The starting design is an 86-residue helical minibinder that sits with its first three helices against a C-type lectin domain-containing protein from Lepisosteus oculatus, covering a target helix and the edge of a nearby strand.

Target sequence: TLTPLTLLSFNFSITELSNCTEEECPRRCSWGWKRMGHRCIRFYNVPQTFYRAERACRHAARRGHLISIHSRGQNHIIQAVVAKRNCRRQSIWIGGKRFRGSRRFYWVDGSSWNYSSWGCGALNESCRKQTCIKMNYKYGGRWSQISCRARRPYMCEYPLYKGEEETQEGTEDELEISAGVETKEEAGAM

Starting binder sequence: MSLEEKLAKLAEDFFDFLLEQFDNIDEIYKKAKEVGALEMFDVIVDFATGNLTEEEFLEKIKGFSEEAKNYVLSLVKKFLEKKKKR

Predicted structure:
Amino acid sequence: TLTPLTLLSFNFSITELSNCTEEECPRRCSWGWKRMGHRCIRFYNVPQTFYRAERACRHAARRGHLISIHSRGQNHIIQAVVAKRNCRRQSIWIGGKRFRGSRRFYWVDGSSWNYSSWGCGALNESCRKQTCIKMNYKYGGRWSQISCRARRPYMCEYPLYKGEEETQEGTEDELEISAGVETKEEAGAM
Amino acid sequence: MSLEEKLAKLAEDFFDFLLEQFDNIDEIYKKAKEVGALEMFDVIVDFATGNLTEEEFLEKIKGFSEEAKNYVLSLVKKFLEKKKKR
Repeated sequence: TLTPLTLLSFNFSITELSNCTEEECPRRCSWGWKRMGHRCIRFYNVPQTFYRAERACRHAARRGHLISIHSRGQNHIIQAVVAKRNCRRQSIWIGGKRFRGSRRFYWVDGSSWNYSSWGCGALNESCRKQTCIKMNYKYGGRWSQISCRARRPYMCEYPLYKGEEETQEGTEDELEISAGVETKEEAGAM
Repeated sequence: MSLEEKLAKLAEDFFDFLLEQFDNIDEIYKKAKEVGALEMFDVIVDFATGNLTEEEFLEKIKGFSEEAKNYVLSLVKKFLEKKKKR
């Protein structure tokens, strides 16, 4: 059997490490998708449970996933997209999850956990069953955890071809640490 | 008109600006951090999405430097000039 660390690496698969080739990934976003850096994103105003939403993203595009977020600017773009498509105060699924019984988080697309935008008190009771992450775009795009069975609209992403310089040399070393540790102090600082 | 009032009038334009800058957003936010404007984007987005009153927005914007406010205004004005030429 695999060790916990090996299992974490295995659970992320090699999606992030397997930057798509020019033949596997498009150079431009399909109709209905918006480019964000080297990814295409799309909001779906169709409430789904977390896992059904992730499945829908995988079906909507090759290498599709619920969105990962790695900077404040990305978070704001997502808020802007959602605001254009919906009534205010709507929370959405993003692709973040917590390992149950842990303070470790990961993105379902396997990318590094290197940014967070927690709402006040959102990291309380890390042992709760609520392991799936939603974004509330109206309060600075702050995140919170809820039941993965809740139904929410969602944001999908897929990668664009970005060439040799975008290949992450250290991605393999980052797989076992791609999950990030969060503390209550970080949430309170917000 | 104060810089704060100018920013309030352009808040929705800033929102539209962000939606057109998907390719460059990380670079824009790096520059904004250098001039102390990064947290101002949070305030502007909150105002543009209806989560702050104008009074709350103006009070929060007062806390930023003139350099930061002018930087954000320049981004939106350049965007509006480009849009006008279309």

Binder helix 1 meets the target helix around Ala80 and Lys84, and the following loop reaches the target strand at Arg35. Binder helices 2 and 3 gather around the target's Arg72, Gly73 and His76. All structures and outcomes here are predictions from a model, and none has been checked by experiment. Each mutant is made from the best design so far, initially the starting binder, and compared with it.

Glu39, in binder helix 3, forms a salt bridge with target Arg72. What does Glu39Pro do?

Result: Predicted binding is about the same, and the starting design is kept. Proline only grazes Arg72, which suggests that this salt bridge contributes little.

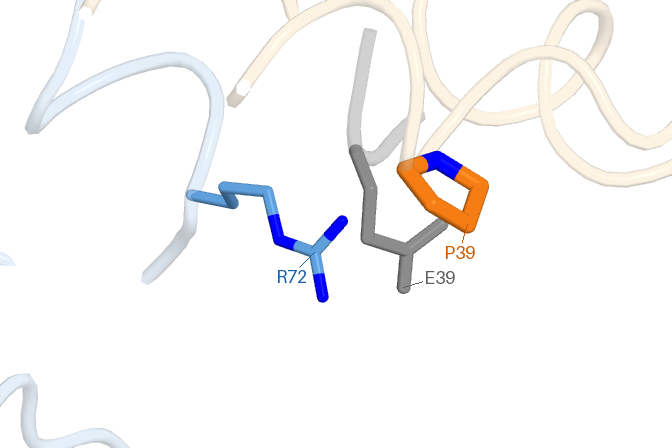
Glu39Pro beside target Arg72, with the old side chain gray, the new one orange and target residues blue. Dashes in these pictures mark polar contacts in a single prediction; only those that persist from model to model count as bonds in the text.

Asp26, in binder helix 2, makes a hydrogen bond to target Ser71. How does Asp26Lys fare?

Result: The mutant is far less likely to bind, by the model, and has no reliable placement on the target. Reversing the charge near target Arg72 may be unfavorable, as may losing a short hydrogen-bond acceptor.

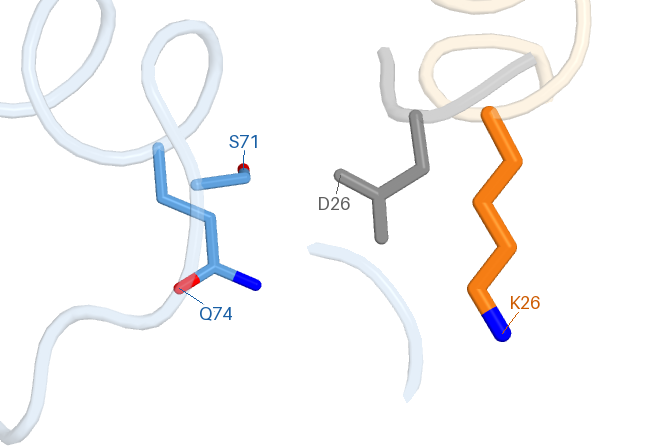
Asp26Lys overlaid on the earlier pose, with target Ser71 and Gln74.

In binder helix 3, Asp42 forms a salt bridge with target Arg72 and both hydrogen-bonds to and rests against target His76. What follows from Asp42Gly?

Result: Predicted binding is much weaker, and the model cannot settle on a complex. Glycine has no side chain to make these contacts and may also loosen the helix.

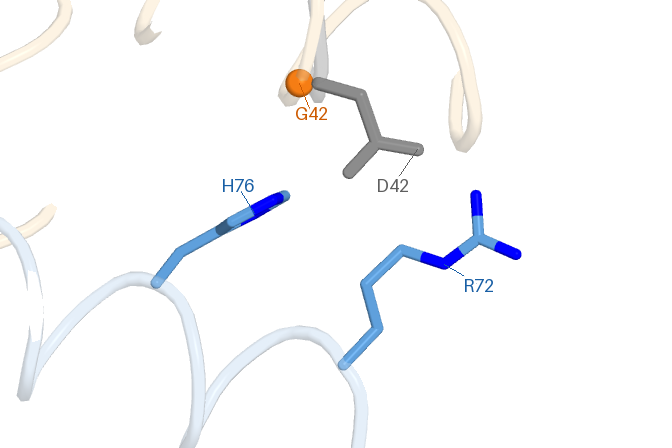
Asp42Gly overlaid on the earlier pose, with target Arg72 and His76.

What if binder Asp26, the hydrogen-bond partner of target Ser71, becomes its amide counterpart through Asp26Asn?

Result: This mutant is far inferior by the score, and its position on the target is uncertain. Asparagine is similar in size and can still form hydrogen bonds, so the negative charge, lost with lysine too, is probably what matters.

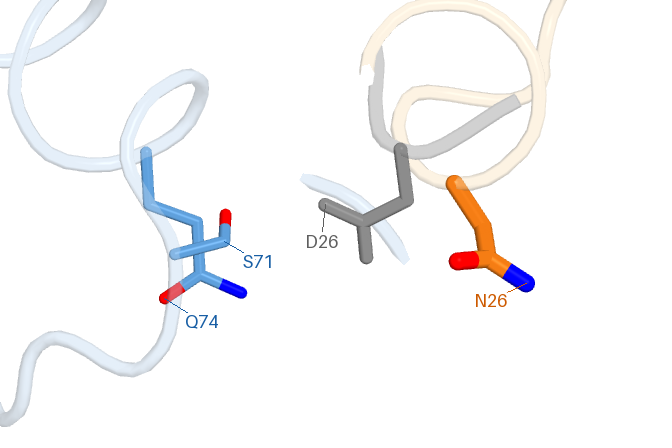
Asp26Asn superimposed on the earlier pose, near target Ser71 and Gln74.

Tyr29, in binder helix 2, lies against target Arg72, Gly73 and His76 and hydrogen-bonds to that histidine. How does Tyr29Ser compare?

Result: It is expected to be a weaker binder, and no dependable pose emerges. Serine retains a hydroxyl but probably cannot reach His76 or cover the surface that the ring does.

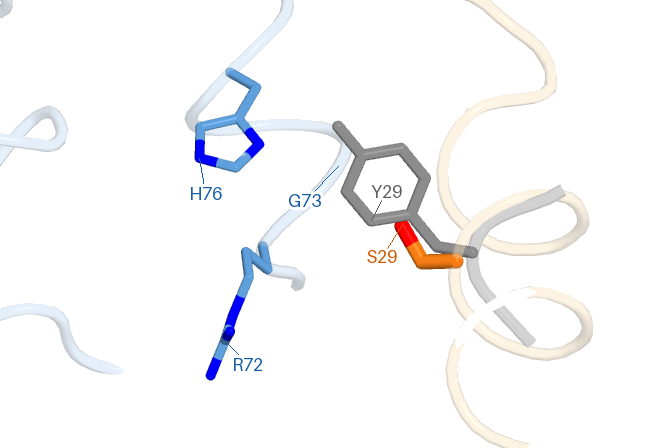
Tyr29Ser placed on the earlier pose, with target Arg72, Gly73 and His76.

Glu39Phe puts an aromatic ring where the binder's glutamate pairs with target Arg72. What is the effect?

Result: Predicted binding is weaker, with no trustworthy arrangement of the complex. Since proline gives up the same salt bridge at no clear cost, the bulky hydrophobic ring is the likelier cause.

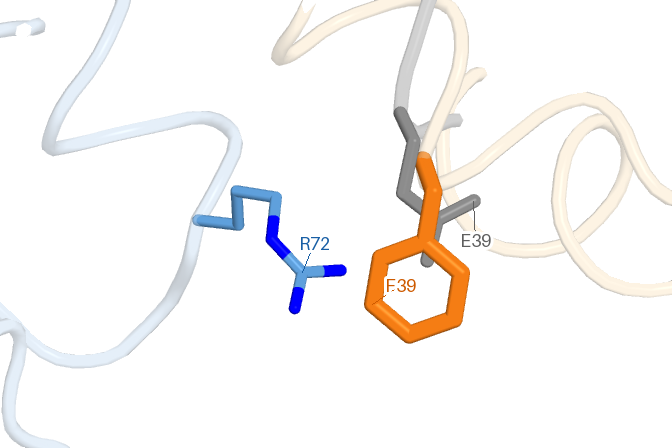
Glu39Phe next to target Arg72.

Ile25, in binder helix 2, nestles against target Gly73 and Ile77. What happens with Ile25Ser?

Result: By the model, binding becomes far less likely, and the docking is unresolved. Gly73 leaves room on the target helix for a nonpolar side chain, and small, polar serine presumably fills that space poorly.

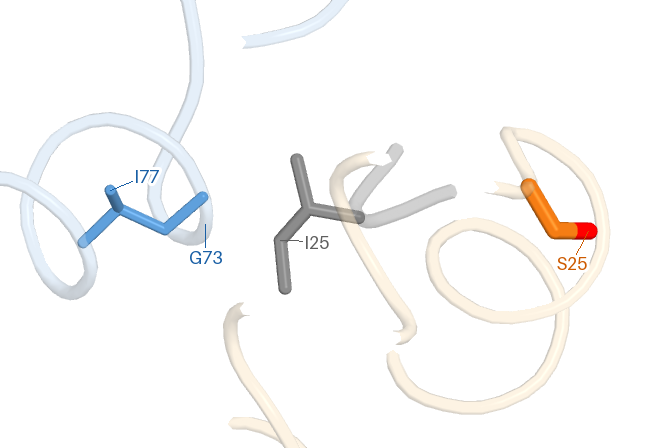
Ile25Ser overlaid on the earlier pose, with target Gly73 and Ile77.

Leu38, in binder helix 3, leans on target Arg72. How does the design respond to Leu38Trp?

Result: The mutant is inferior by the score and cannot be placed with confidence. Tryptophan can stack on arginine, but here it may be too large for the space available.

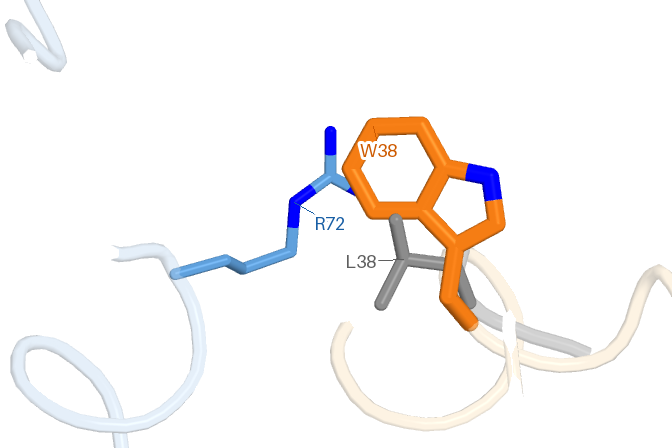
Leu38Trp superimposed on the earlier pose, beside target Arg72.

Phe15, in binder helix 1, presses against target Ala80 and Ala83. What comes of Phe15Ala?

Result: Predicted binding is much stronger, and this becomes the best design so far. Ala15 hardly reaches Ala80, but contacts appear elsewhere: binder Leu19 makes a backbone hydrogen bond to target Lys34, and binder Val45 and Thr49 meet target Gln79 and Ala83, respectively. Binder Phe22 loses touch with target Met36 and Ile77. The large ring at position 15 may act as a wedge, whose removal lets binder helix 3 settle against the target.

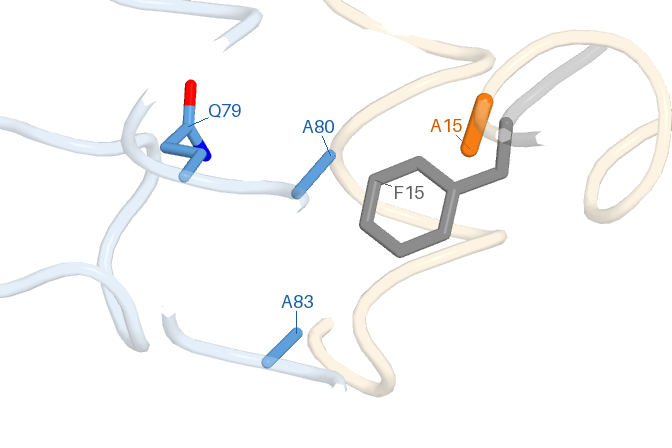
Phe15Ala with target Gln79, Ala80 and Ala83.

With Phe15Ala carried forward, Val45 in binder helix 3 touches target His76 and Gln79. What does adding Val45His do?

Result: The mutant is expected to be a much weaker binder, and its pose is undetermined. A larger, polar ring probably fits poorly where compact valine sits against the target helix.

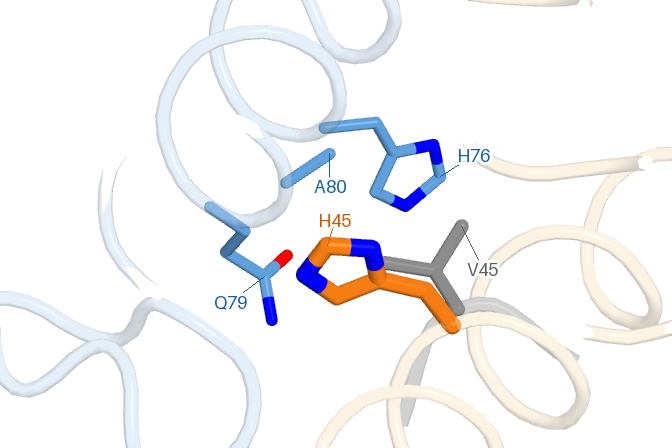
Val45His placed on the earlier pose, with target His76, Gln79 and Ala80.

Binder Asp42 still has its salt bridge to target Arg72 and its hydrogen bond to target His76. How does Asp42Trp fare?

Result: It is far inferior by the score, with no convincing complex. Like glycine, tryptophan lacks the carboxylate that seems to anchor this spot, and its bulk may add crowding.

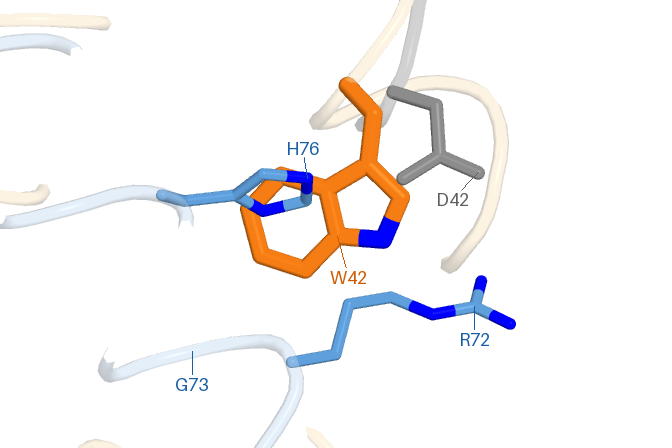
Asp42Trp overlaid on the earlier pose, with target Arg72, Gly73 and His76.

Asn51, in the binder loop after helix 3, hydrogen-bonds to the backbone of target Tyr137 and touches target Lys138. What is the effect of Asn51Arg?

Result: The model rates binding as far less likely and leaves the binder's placement in doubt. A long, positively charged side chain may be repelled by Lys138.

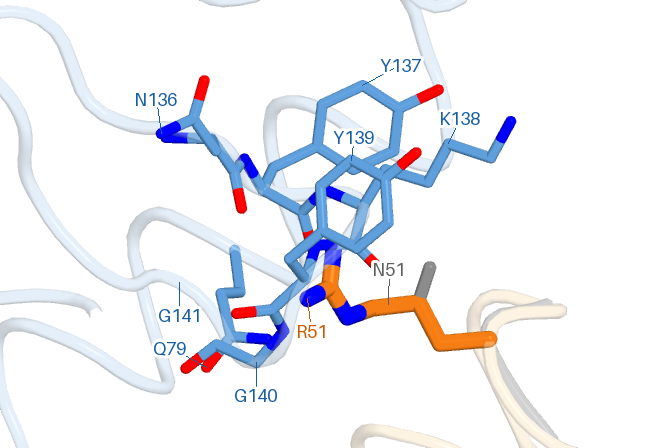
Asn51Arg superimposed on the earlier pose, with target Gln79 and the stretch from Asn136 to Gly141.

Val45Ala shortens the binder side chain that rests on target His76 and Gln79. Where does that leave the design?

Result: Predicted binding is much weaker. Ala45 keeps His76 but loses Gln79. Binder Phe14 and Leu18 now touch target His76, and Leu18 also reaches target Ile77. Meanwhile, binder Asp16 loses its salt bridge to target Lys84, and binder Leu19 loses its hydrogen bond to target Lys34 and its contact with target Ala80. With histidine also disfavored, valine appears to be a good size to keep the helices seated.

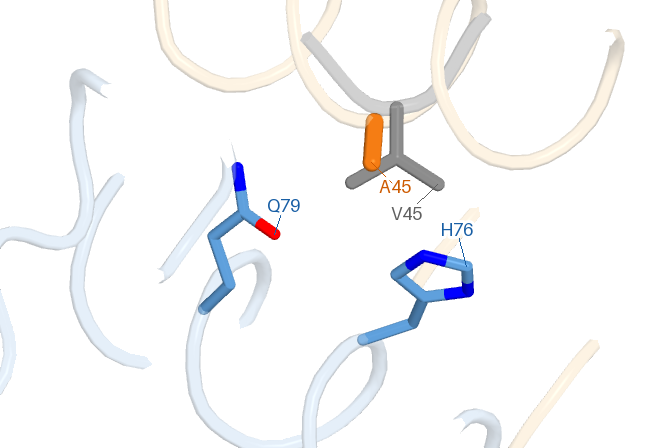
Val45Ala with target His76 and Gln79.

Asp42Gln offers a neutral amide in place of the binder carboxylate that engages target Arg72 and His76. How does it compare?

Result: A much weaker binder is expected, and no reliable pose is found. Glutamine can form hydrogen bonds but is longer and uncharged. Taken with glycine and tryptophan, this points to a need for aspartate's charge, its short reach or both.

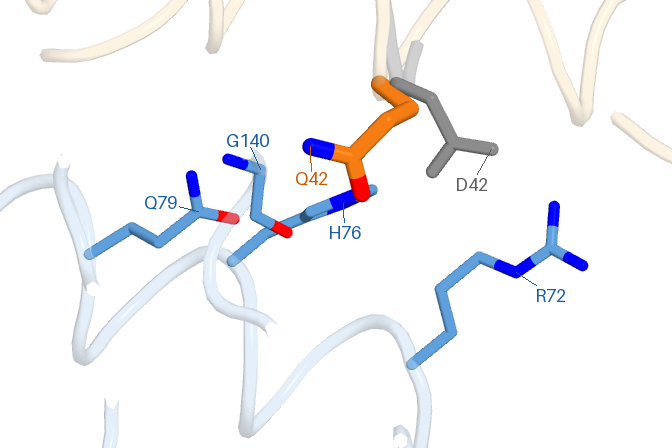
Asp42Gln placed on the earlier pose, with target Arg72, His76, Gln79 and Gly140.

Leu19, in binder helix 1, contacts target Lys34, Ala80, Val81 and Lys84, and its backbone hydrogen-bonds to Lys34. What does Leu19Ile do?

Result: The mutant is superior by the score, so Leu19Ile joins Phe15Ala in the best design so far. Ile19 touches the same residues without the backbone hydrogen bond, and binder Thr49 gains a hydrogen bond to target Gln79. Isoleucine's different branching may subtly adjust how the binder sits, though the local contacts alone do not explain the gain.

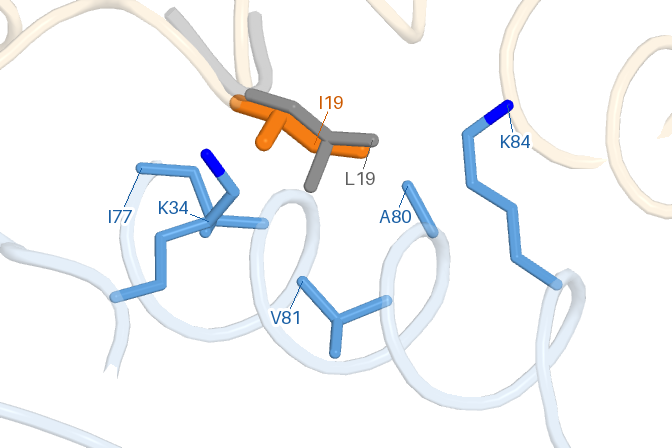
Leu19Ile among target Lys34, Ile77, Ala80, Val81 and Lys84.

Binder Leu38 continues to rest against target Arg72. What happens with Leu38Asp?

Result: Predicted binding is much weaker. Asp38 forms a salt bridge with Arg72 and the pose shifts. Binder Phe22 and Asp42 regain packing against target Met36 and His76, respectively, and binder Asp26 recovers its hydrogen bond to target Ser71. These gains do not account for the outcome. Losing leucine's nonpolar fit, or crowding another acid near binder Glu39 and Asp42, may outweigh them.

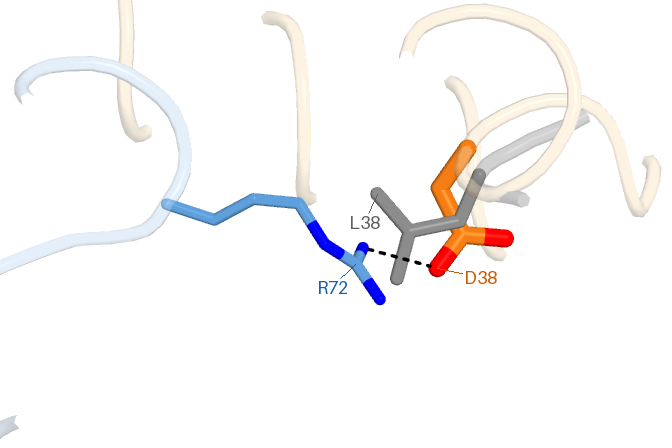
Leu38Asp beside target Arg72, with the earlier binder overlaid on the new pose.

Thr49, in binder helix 3, hydrogen-bonds to target Gln79, touches both it and target Ala83, and makes a backbone hydrogen bond to target Tyr137. What follows from Thr49Ala?

Result: This mutant is far less likely to bind, by the model. Ala49 trades all those contacts for a backbone hydrogen bond to target Arg89. Threonine's combination of hydroxyl and methyl groups probably suits a patch that is partly polar and partly nonpolar.

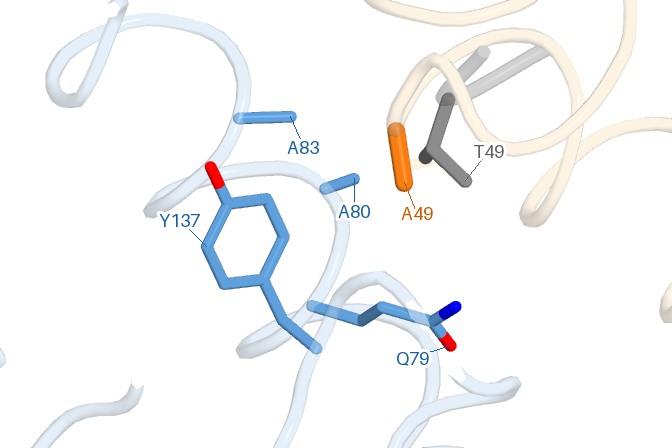
Thr49Ala with target Gln79, Ala80, Ala83 and Tyr137.

Binder Asn51 bonds to the backbone of target Tyr137 and lies against target Lys138. How does Asn51Phe fare?

Result: The two designs are about level by the score, so Asn51 stays. Phe51 gives up the hydrogen bond and spreads across target Lys138, Tyr139 and Gly140, which may compensate. This suggests that arginine's difficulty here comes from its charge or shape more than from size alone.

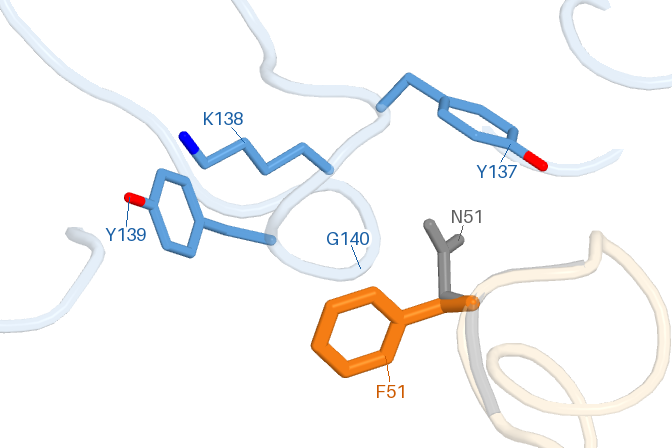
Asn51Phe with target Tyr137, Lys138, Tyr139 and Gly140, the earlier binder overlaid on the new pose.

The best design overall is Phe15Ala + Leu19Ile. Its predicted binding is much stronger than that of the starting design, and its interface is modelled with confidence.

Final binder sequence: MSLEEKLAKLAEDFADFLIEQFDNIDEIYKKAKEVGALEMFDVIVDFATGNLTEEEFLEKIKGFSEEAKNYVLSLVKKFLEKKKKR

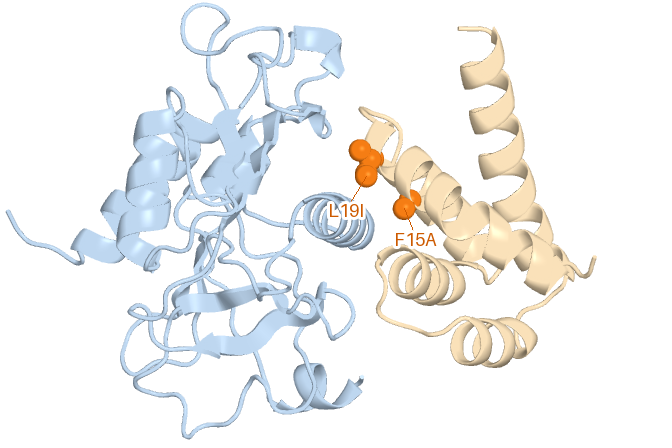
The whole final complex, with the target pale blue, the binder pale orange and the side chains of Phe15Ala + Leu19Ile as orange spheres.

For this target, the predictions favor a close fit along its helix from Arg72 to Lys84. In binder helix 1, that means small alanine at position 15 and branched, nonpolar isoleucine at 19. Binder Ile25, Tyr29 and Leu38 supply nonpolar and aromatic cover around target Arg72 and Gly73, while Asp42 provides a short acid for target Arg72 and His76. Farther along, compact Val45 and hydroxyl-bearing Thr49 on the binder suit the surface around target Gln79.

An acid is also favored at binder position 26, although its hydrogen bond is absent from the final model. Binder Asp16 and Asp23 pair with target Lys84 and Arg35, binder Phe22 bonds backbone to backbone with target Gly37, and binder Asp46 hydrogen-bonds to target Gln79, but no mutant tests these positions. There is some freedom in the binder at 39, which accepts proline, and at 51, which accepts phenylalanine. The predictions argue against large rings at binder positions 15, 38, 39, 42 and 45, positive charge at 26 or 51, aspartate at 38, loss of the acid at 26 or 42, and trimming the side chains at 25, 29, 45 or 49.